# Fitting a nanobody to a helical DUF507 protein

The site on this DUF507 domain-containing protein, from an Acidobacteriota bacterium, poses a mixed chemical problem. Its helices place methionines and leucines among lysines and glutamates, so a binder has to cover greasy surface while accommodating charges close by. Nothing here is measured: every structure and outcome is a computed prediction.

Target: MRLTSDEIEFLSRKIVKTLVAEGKLEVDSQPRVMGDIMKVITDEMSVEDRLNEEVRAVLMQHAAEMERSNMSYTDMFKMLKKKMAKEKGIIL

Starting nanobody: QVQLQESGGGLVQAGGSLRLSCAASGGTSGIDIMAWFRQAPGKAREFAAGIYVEDNDTDYEDSVKGRFTISRDNAKNTMYLQMNSLKPEDTAVYYCAAIELHQDSSGRFTLKDLYWGKGTQVTVSS

Predicted starting complex, target first:
């Protein structure tokens, strides 16, 4: 599931307001911390997209071999993605 | 070159069991994933079960979960598929597959090789 920019901003604002209300964040730090949270969420959401593109690239390089074997693209994509995520330390 | 040899196929009554073996030989140290695929007449070769060599994690196709168990004997470079509660729908040629990935110095992956066995027939009669 992908989050929009508006959804990321909303979540980040809610997190910062909660931290201020709990006394864990100074009010003057809200804009900076909100920006930091938004960046972390955006970066995490893009990790799986980059992984998906790399898996697709691997499969495209061997498309003729997959067709010759009459092999399911979906099954191969899933297996390669899981193996590559393990090697990169990405939690799926 | 990796070579894969399946064994253990045959004719069995519905509800019965079979154990397939896949012996891997040759340059096997680079294999990342081993898997069983099956091909019913007139159909595509489809995934049944897979095992990740590094950590022995497994995946199963939904229709075989709970009935099939994939395992591996690391010392023998042999993969097994224990098939229980067999159904006529399980009738197919079962192929052992081995997948080798290459990761370059920048961390990018390519599919180095995909190896197939010759297949073993499993026939489940009603």
């Amino acid at each position: 599931m992908r989050l929009t920019s508006d959804e990321i901003e909303f979540l980040s604002r809610k997190i910062v307001k909660t931290l201020v209300a709990e006394g864990k964040l100074e009010v003057d730090s809200q804009p900076r911390v909100m920006g930091d949270i938004m960046k972390v969420i955006t970066d995490e959401m893009s990790v799986e997209d980059r992984l998906n593109e790399e898996v697709r690239a691997v499969l495209m390089q061997h498309a003729a071999e997959m067709e010759r074997s009459n092999m399911s693209y979906t099954d191969m994509f899933k297996m390669l993605k899981k193996k590559m995520a393990k090697e990169k330390g990405i939690i799926l | 070159q990796v070579q894969l040899q399946e064994s253990g196929g045959g004719l069995v009554q519905a509800g019965g069991s079979l154990r397939l073996s896949c012996a891997a030989s040759g340059g096997t140290s680079g294999i990342d994933i081993m898997a069983w695929f099956r091909q019913a007449p007139g159909k595509a070769r489809e995934f049944a079960a897979g095992i990740y060599v590094e950590d022995n994690d497994t995946d199963y196709e939904d229709s075989v979960k709970g009935r099939f168990t994939i395992s591996r004997d690391n010392a023998k470079n042999t993969m097994y598929l224990q098939m229980n509660s067999l159904k006529p729908e399980d009738t197919a040629v079962y192929y052992c597959a081995a997948i080798e990935l290459h990761q370059d110095s920048s961390g990018r992956f390519t599919l180095k090789d995909l190896y197939w066995g010759k297949g073993t027939q499993v026939t489940v009669s009603s």

Numbering runs sequentially along each chain, with no antibody scheme. Mutations are always in the binder, and each variant is built on and compared with the baseline, the best design so far.

## 1. Thr110Lys

Thr110, in CDR3, only grazes target Val58 and Gln61. The Thr110Lys variant is predicted to bind about as tightly as the baseline. Lysine brushes the same residues, probably leaving its charge in solvent. The starting design remains the baseline.

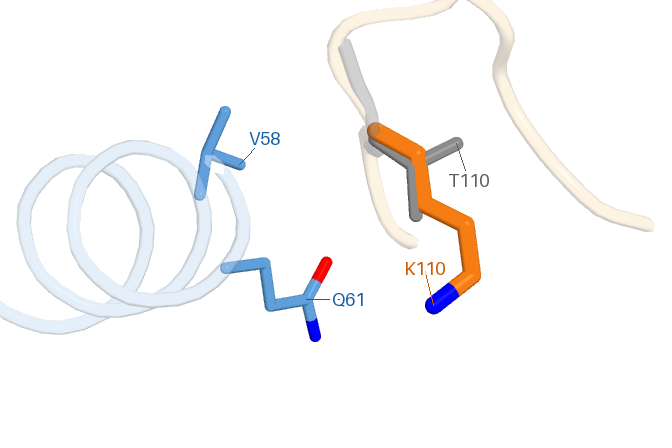
Thr110Lys beside target Val58 and Gln61, with the old side chain gray, the new one orange and target residues blue. Dashes in these pictures mark polar contacts in a single prediction; the text counts only contacts that most of the models share.

## 2. Thr58Asn + Lys112Phe + Leu114Ala

Thr58, in CDR2, skims target Lys82. In CDR3, Lys112 has no lasting contact, while Leu114 rests on target Glu65, Met71 and Met76. After these mutations, the binder is expected to bind far more tightly.

Phe112 nestles among target Val58, Leu59, His62, Met76 and Leu80, and its backbone hydrogen-bonds to His62. Ala114 retains only a light touch on target Glu65, and Asn58 still skims Lys82. Burying a ring in this largely hydrophobic patch is a plausible explanation, though the mutations are not separated here. All three enter the baseline.

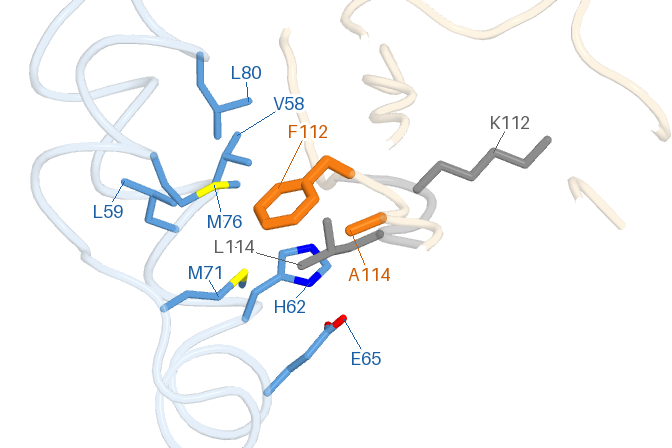
Lys112Phe and Leu114Ala with target Val58, Leu59, His62, Glu65, Met71, Met76 and Leu80.

## 3. Asp55Gly

Asp55, in CDR2, lies against target Lys86 and forms a salt bridge with it. With Asp55Gly, the modelled interaction is undermined. Glycine hardly reaches the lysine, and binder Asp57 loses its own bridge to it, suggesting that the aspartates hold Lys86 together. Asp55 stays.

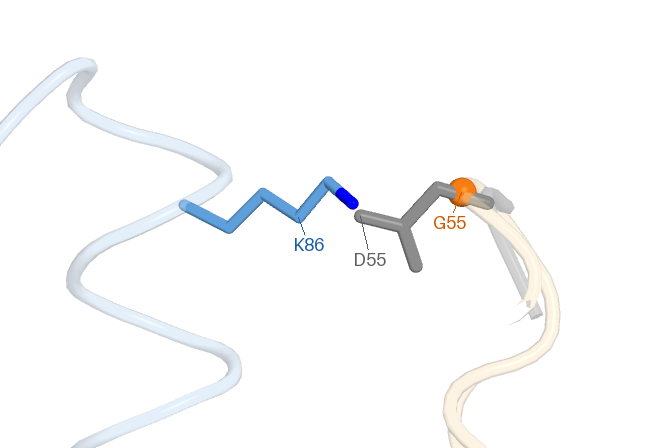
Asp55Gly beside target Lys86.

## 4. Phe109Gly

Phe109, in CDR3, contacts target Glu54, Met84, Glu87 and Lys88, with a backbone hydrogen bond to that Glu54. For predicted binding, Phe109Gly is very harmful. No reliable pose emerges. Glycine probably leaves the surface under the ring uncovered and may also loosen the loop. Phe109 stays.

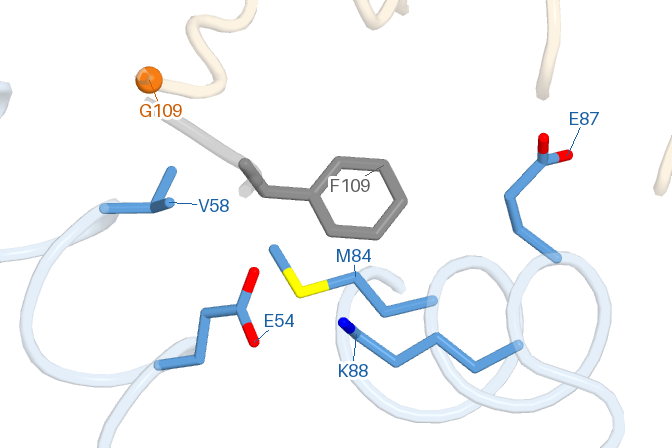
Phe109Gly laid onto the baseline pose, with target Glu54, Val58, Met84, Glu87 and Lys88.

## 5. Asp32Phe + Leu101Asn + Phe109Ile

Asp32, in CDR1, forms a salt bridge with target Lys83. Leu101, in CDR3, sits on target Leu80, Lys83 and Met84, and Phe109 shares Met84. This variant is predicted to bind far less tightly than the baseline, and its placement is uncertain. Losing a charge pair, making a greasy contact polar and removing a ring could each contribute. None is kept.

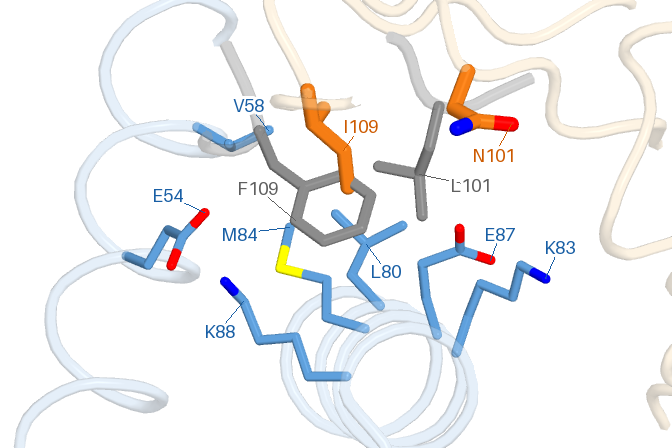
Phe109Ile and Leu101Asn laid onto the baseline pose, with target Glu54, Leu80, Lys83, Met84 and neighbours.

## 6. Phe112Lys

Phe112 occupies the patch around target Val58, Met76 and Leu80. The Phe112Lys variant is computed to bind much more weakly, with no dependable pose. A charged side chain is probably a poor fit there. The starting design does dock with Lys112, but it also has Leu114 on target Met76, so the ring may matter especially once that leucine is gone. Phe112 stays.

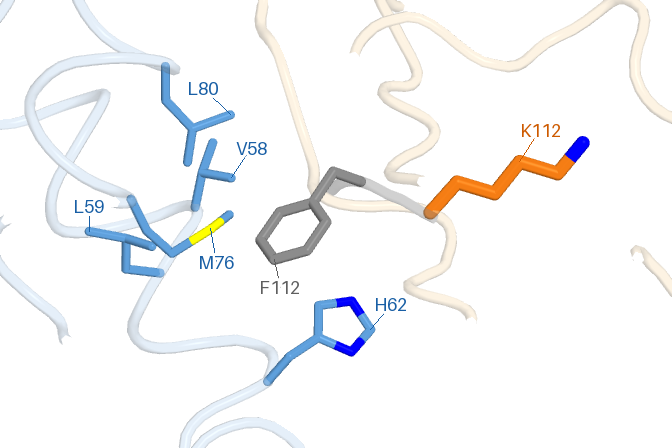
Phe112Lys with target Val58, Leu59, His62, Met76 and Leu80.

## 7. Tyr52Phe + Leu101Arg + Phe109Trp

Tyr52, in CDR2, lies along target Lys82, Lys83 and Lys86, while Leu101 and Phe109 flank target Met84. After these mutations, predicted binding is far looser and no convincing complex forms. Arginine may be repelled by target Lys83 and tryptophan may be too bulky, but neither can be singled out. The baseline stands.

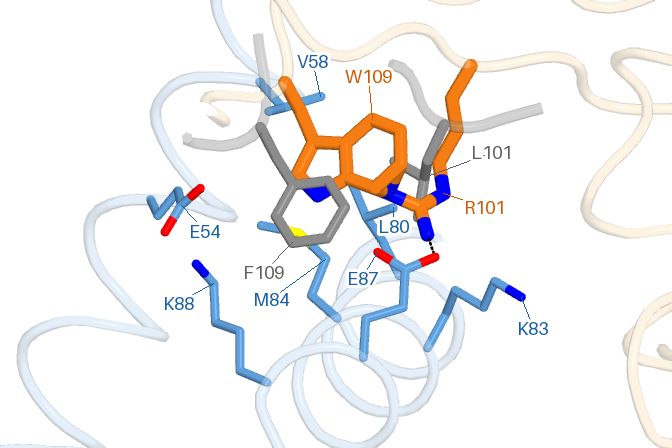
Phe109Trp and Leu101Arg with target Glu54, Leu80, Lys83, Met84 and neighbours.

## 8. Asp59Asn + Phe109Leu + Phe112Tyr

Asp59, in CDR2, pairs with target Lys82, and the phenylalanines cover target Met84 and the Met76 patch. With these mutations, the predicted interaction is severely undermined, leaving the pose unresolved. Each looks conservative, yet together they remove a charge, remove a ring and add a hydroxyl in greasy surroundings. Their shares are unknown, and none is kept.

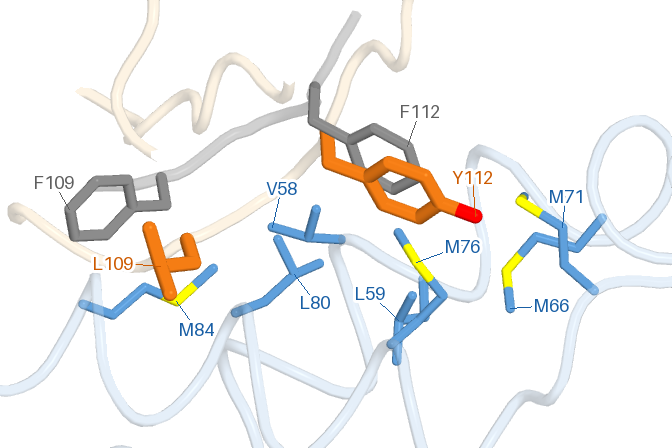
Phe112Tyr and Phe109Leu laid onto the baseline pose, with target Val58, Met76, Leu80, Met84 and neighbours.

## 9. Asp32Val + Gly107Phe + Phe112Leu

Asp32 pairs with target Lys83, Gly107 in CDR3 grazes target Glu54 and Lys88, and Phe112 covers target Met76 and Leu80. For modelled binding, the combination is very harmful. Without a trustworthy pose, the lost salt bridge, crowding at 107 and a smaller side chain at 112 all remain possible causes. The baseline is unchanged.

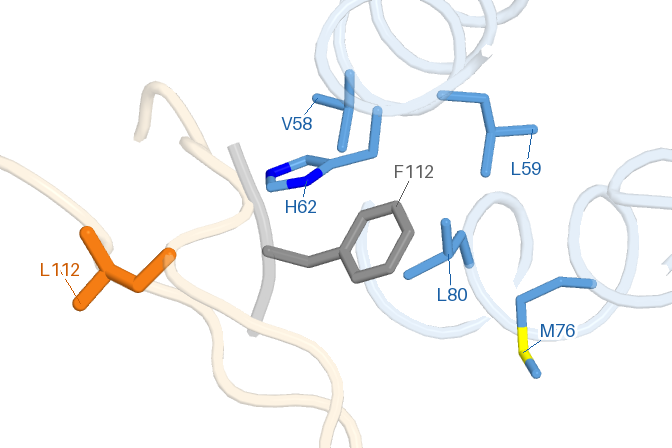
Phe112Leu with target Val58, Leu59, His62, Met76 and Leu80.

## 10. Phe112Thr

Phe112 reaches from target His62 across to Leu80. Taken alone, Phe112Thr is predicted to weaken binding greatly. The binder still docks, but threonine merely brushes target His62, and the backbone hydrogen bond is gone. Since uncharged threonine fares poorly along with lysine, the likely common cause is loss of the ring's broad hydrophobic contact. Phe112 stays.

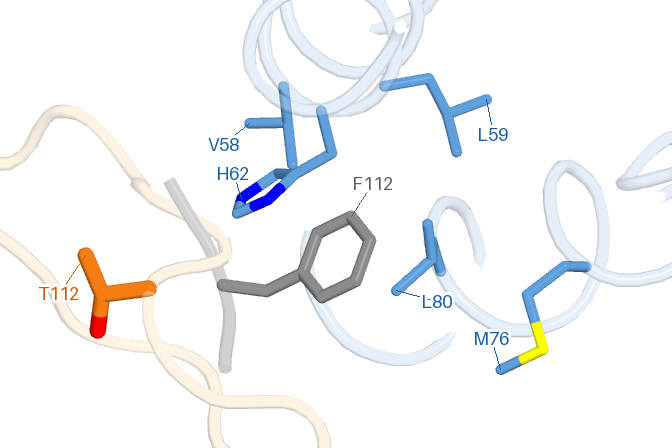
Phe112Thr with target Val58, Leu59, His62, Met76 and Leu80.

## 11. Tyr52Trp + Asp55Asn + Leu101Asp

Tyr52 and Asp55 both meet target Lys86, and Leu101 rests on target Leu80, Lys83 and Met84. This variant is expected to bind far less tightly than the baseline, and it finds no settled pose. Extra bulk at 52, a neutralised 55 and a carboxylate against hydrophobic residues could all be costly. None is kept.

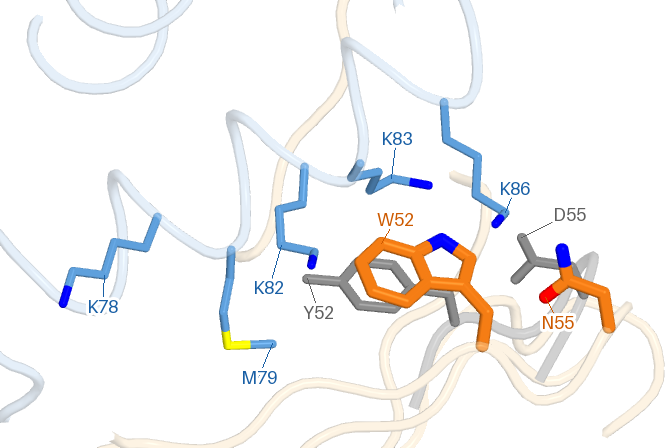
Tyr52Trp and Asp55Asn with target Lys78, Met79, Lys82, Lys83 and Lys86.

## 12. Phe109Thr

Phe109 spans target Glu54, Met84, Glu87 and Lys88. After Phe109Thr, the binder is predicted to bind more loosely. Threonine keeps the backbone bond and the Met84 contact but no longer reaches Lys88. It hydrogen-bonds to target Glu87, as does binder Gln103, which may partly offset the lost packing. Phe109 stays.

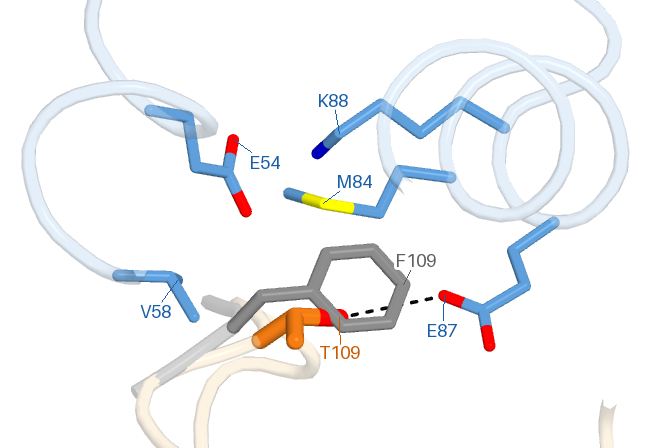
Phe109Thr with target Glu54, Val58, Met84, Glu87 and Lys88.

## 13. Phe109Val

The ring of Phe109 covers target Met84 and extends to Glu87 and Lys88. With Phe109Val, the computed interaction is greatly undermined. Valine keeps the backbone bond and touches target Val58 and Met84, but binder Leu101 slips off Met84. Valine is about threonine's size without the hydroxyl that bonds to Glu87, which may explain the larger loss. It is not kept.

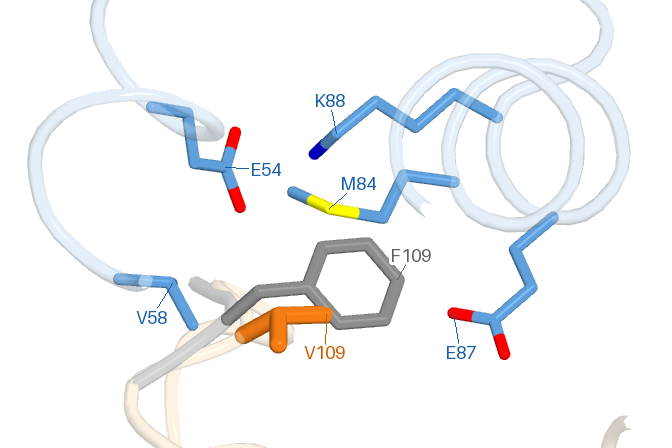
Phe109Val with target Glu54, Val58, Met84, Glu87 and Lys88.

## 14. Arg108Tyr

Arg108, in CDR3, leans on target Glu54. For predicted binding, Arg108Tyr is inconsequential. Tyrosine makes only glancing contact, and binder Phe112 loses touch with target Leu59. The arginine has no salt bridge to give up, which may explain the tolerance. The baseline keeps Arg108.

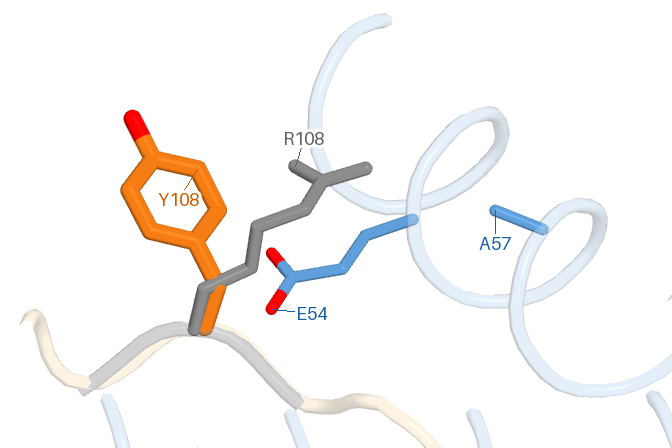
Arg108Tyr beside target Glu54 and Ala57.

## 15. Asp57Val + Phe109Met + Phe112His

Asp57, in CDR2, bridges target Lys82 and Lys86, while Phe109 and Phe112 sit on target Met84 and Leu80 respectively. This variant is predicted to bind far less tightly, and no credible pose results. It removes an acid from the lysines, a ring from 109 and hydrophobic character from 112, any of which could contribute. The baseline stands.

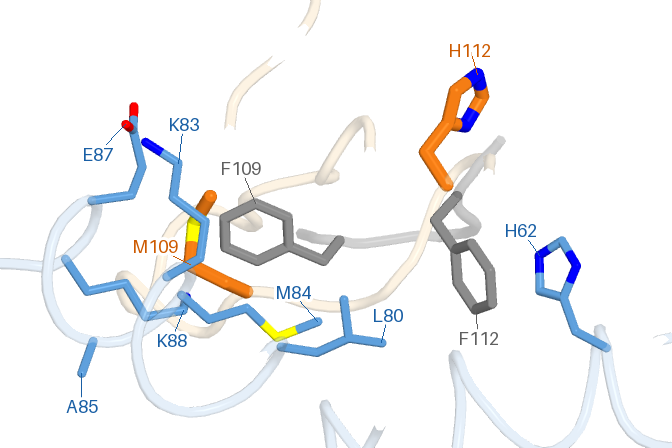
Phe109Met and Phe112His laid onto the baseline pose, with target His62, Leu80, Met84, Lys88 and neighbours.

## 16. Phe109Met

Phe109 lies between target Glu54 and the stretch from Met84 to Lys88. The Phe109Met variant is computed to bind less tightly than the baseline. Methionine keeps the backbone bond and contacts target Glu54, Val55, Val58 and Met84, but abandons Glu87 and Lys88. A flexible hydrophobic chain apparently replaces only part of what the flat ring supplies. Phe109 stays.

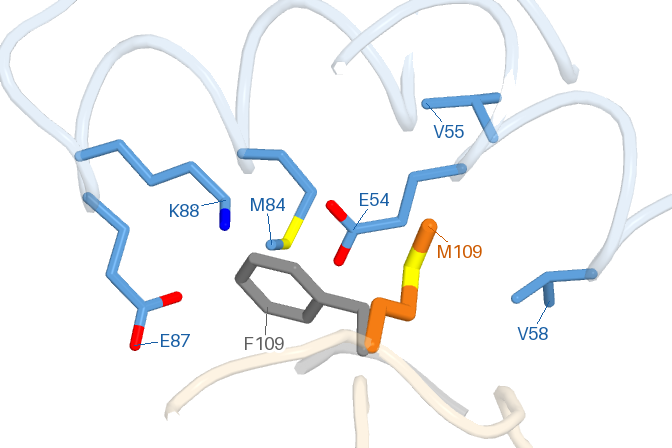
Phe109Met with target Glu54, Val55, Val58, Met84, Glu87 and Lys88.

## 17. Asp32Leu

Asp32 rests against target Lys83 and pairs with its charge. After Asp32Leu, predicted binding is far looser, with no reliable pose. Leucine has a similar shape but no charge, so the salt bridge is the likely loss. This may also have contributed in variants 5 and 9. Asp32 stays.

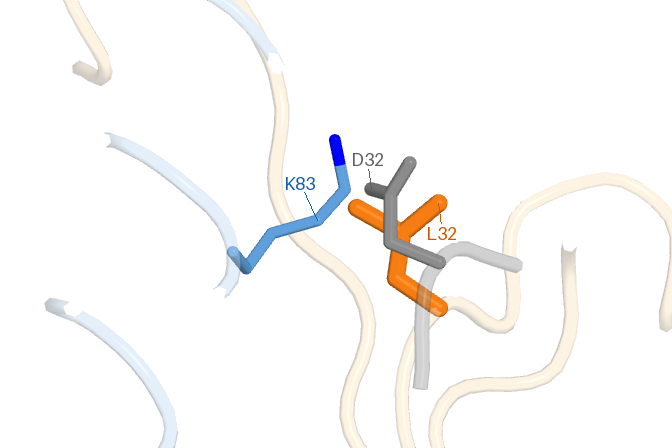
Asp32Leu beside target Lys83.

## 18. Leu111Thr

Leu111, in CDR3, lies against target His62. With Leu111Thr, the modelled interaction is reinforced. Threonine hydrogen-bonds to target Gln61 and His62, and framework Phe37 regains contact with target Met71. A small hydroxyl-bearing side chain seems to suit this polar rim better than leucine. Thr111 joins the baseline.

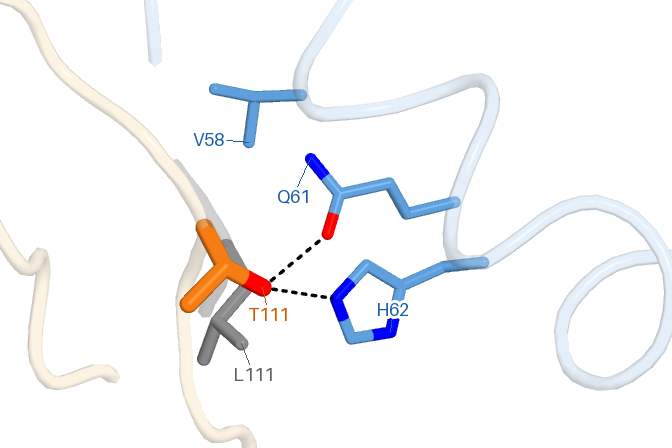
Leu111Thr with target Val58, Gln61 and His62.

## 19. Tyr52Leu

Tyr52 lies along target Lys82, Lys83 and Lys86. For predicted binding, Tyr52Leu is beneficial. Leucine keeps those contacts and adds target Met79, while binder Ile33 shifts from target Lys83 to Leu80. A compact aliphatic group probably fits better between the methionine and the lysines' hydrocarbon stems. Leu52 is kept.

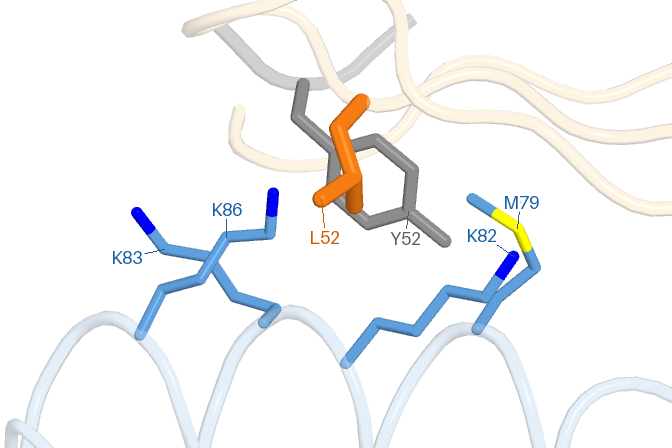
Tyr52Leu with target Met79, Lys82, Lys83 and Lys86.

## What this target wants

The best design carries Tyr52Leu + Thr58Asn + Leu111Thr + Lys112Phe + Leu114Ala. It has a confidently modelled interface and is predicted to bind far more tightly than the starting nanobody.

Final nanobody: QVQLQESGGGLVQAGGSLRLSCAASGGTSGIDIMAWFRQAPGKAREFAAGILVEDNDNDYEDSVKGRFTISRDNAKNTMYLQMNSLKPEDTAVYYCAAIELHQDSSGRFTTFDAYWGKGTQVTVSS

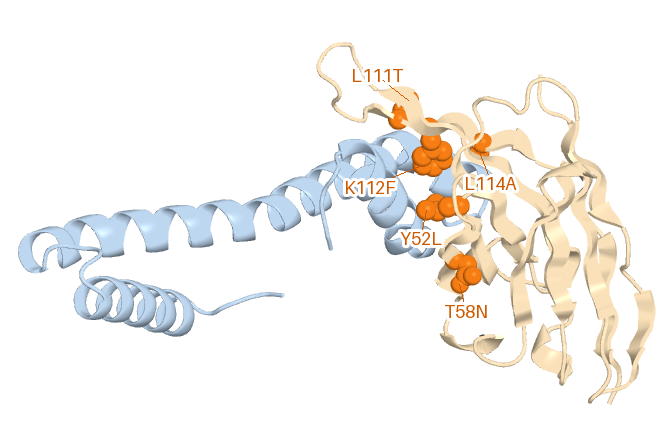
The final complex, with the target pale blue, the binder pale orange and side chains that differ from the start as orange spheres.

The predictions favor two phenylalanines in CDR3: Phe109 across target Met84, Glu87 and Lys88, and Phe112 in the patch around target Val58, Met76 and Leu80. Between them, they favor threonine at 111, facing target Gln61 and His62. Leu101 also covers target Leu80, although it is only ever replaced alongside other mutations.

Along the target's lysine-rich helix, the predictions favor leucine at 52 surrounded by acids: Asp32 for target Lys83 and Asp55 for target Lys86. Asp57 bridges target Lys82 and Lys86 but is not tested alone.

Binder positions 108 and 110 each tolerate the one substitution tried. The predictions argue against trading either phenylalanine for a smaller or charged side chain, and against removing the acid at 32 or 55.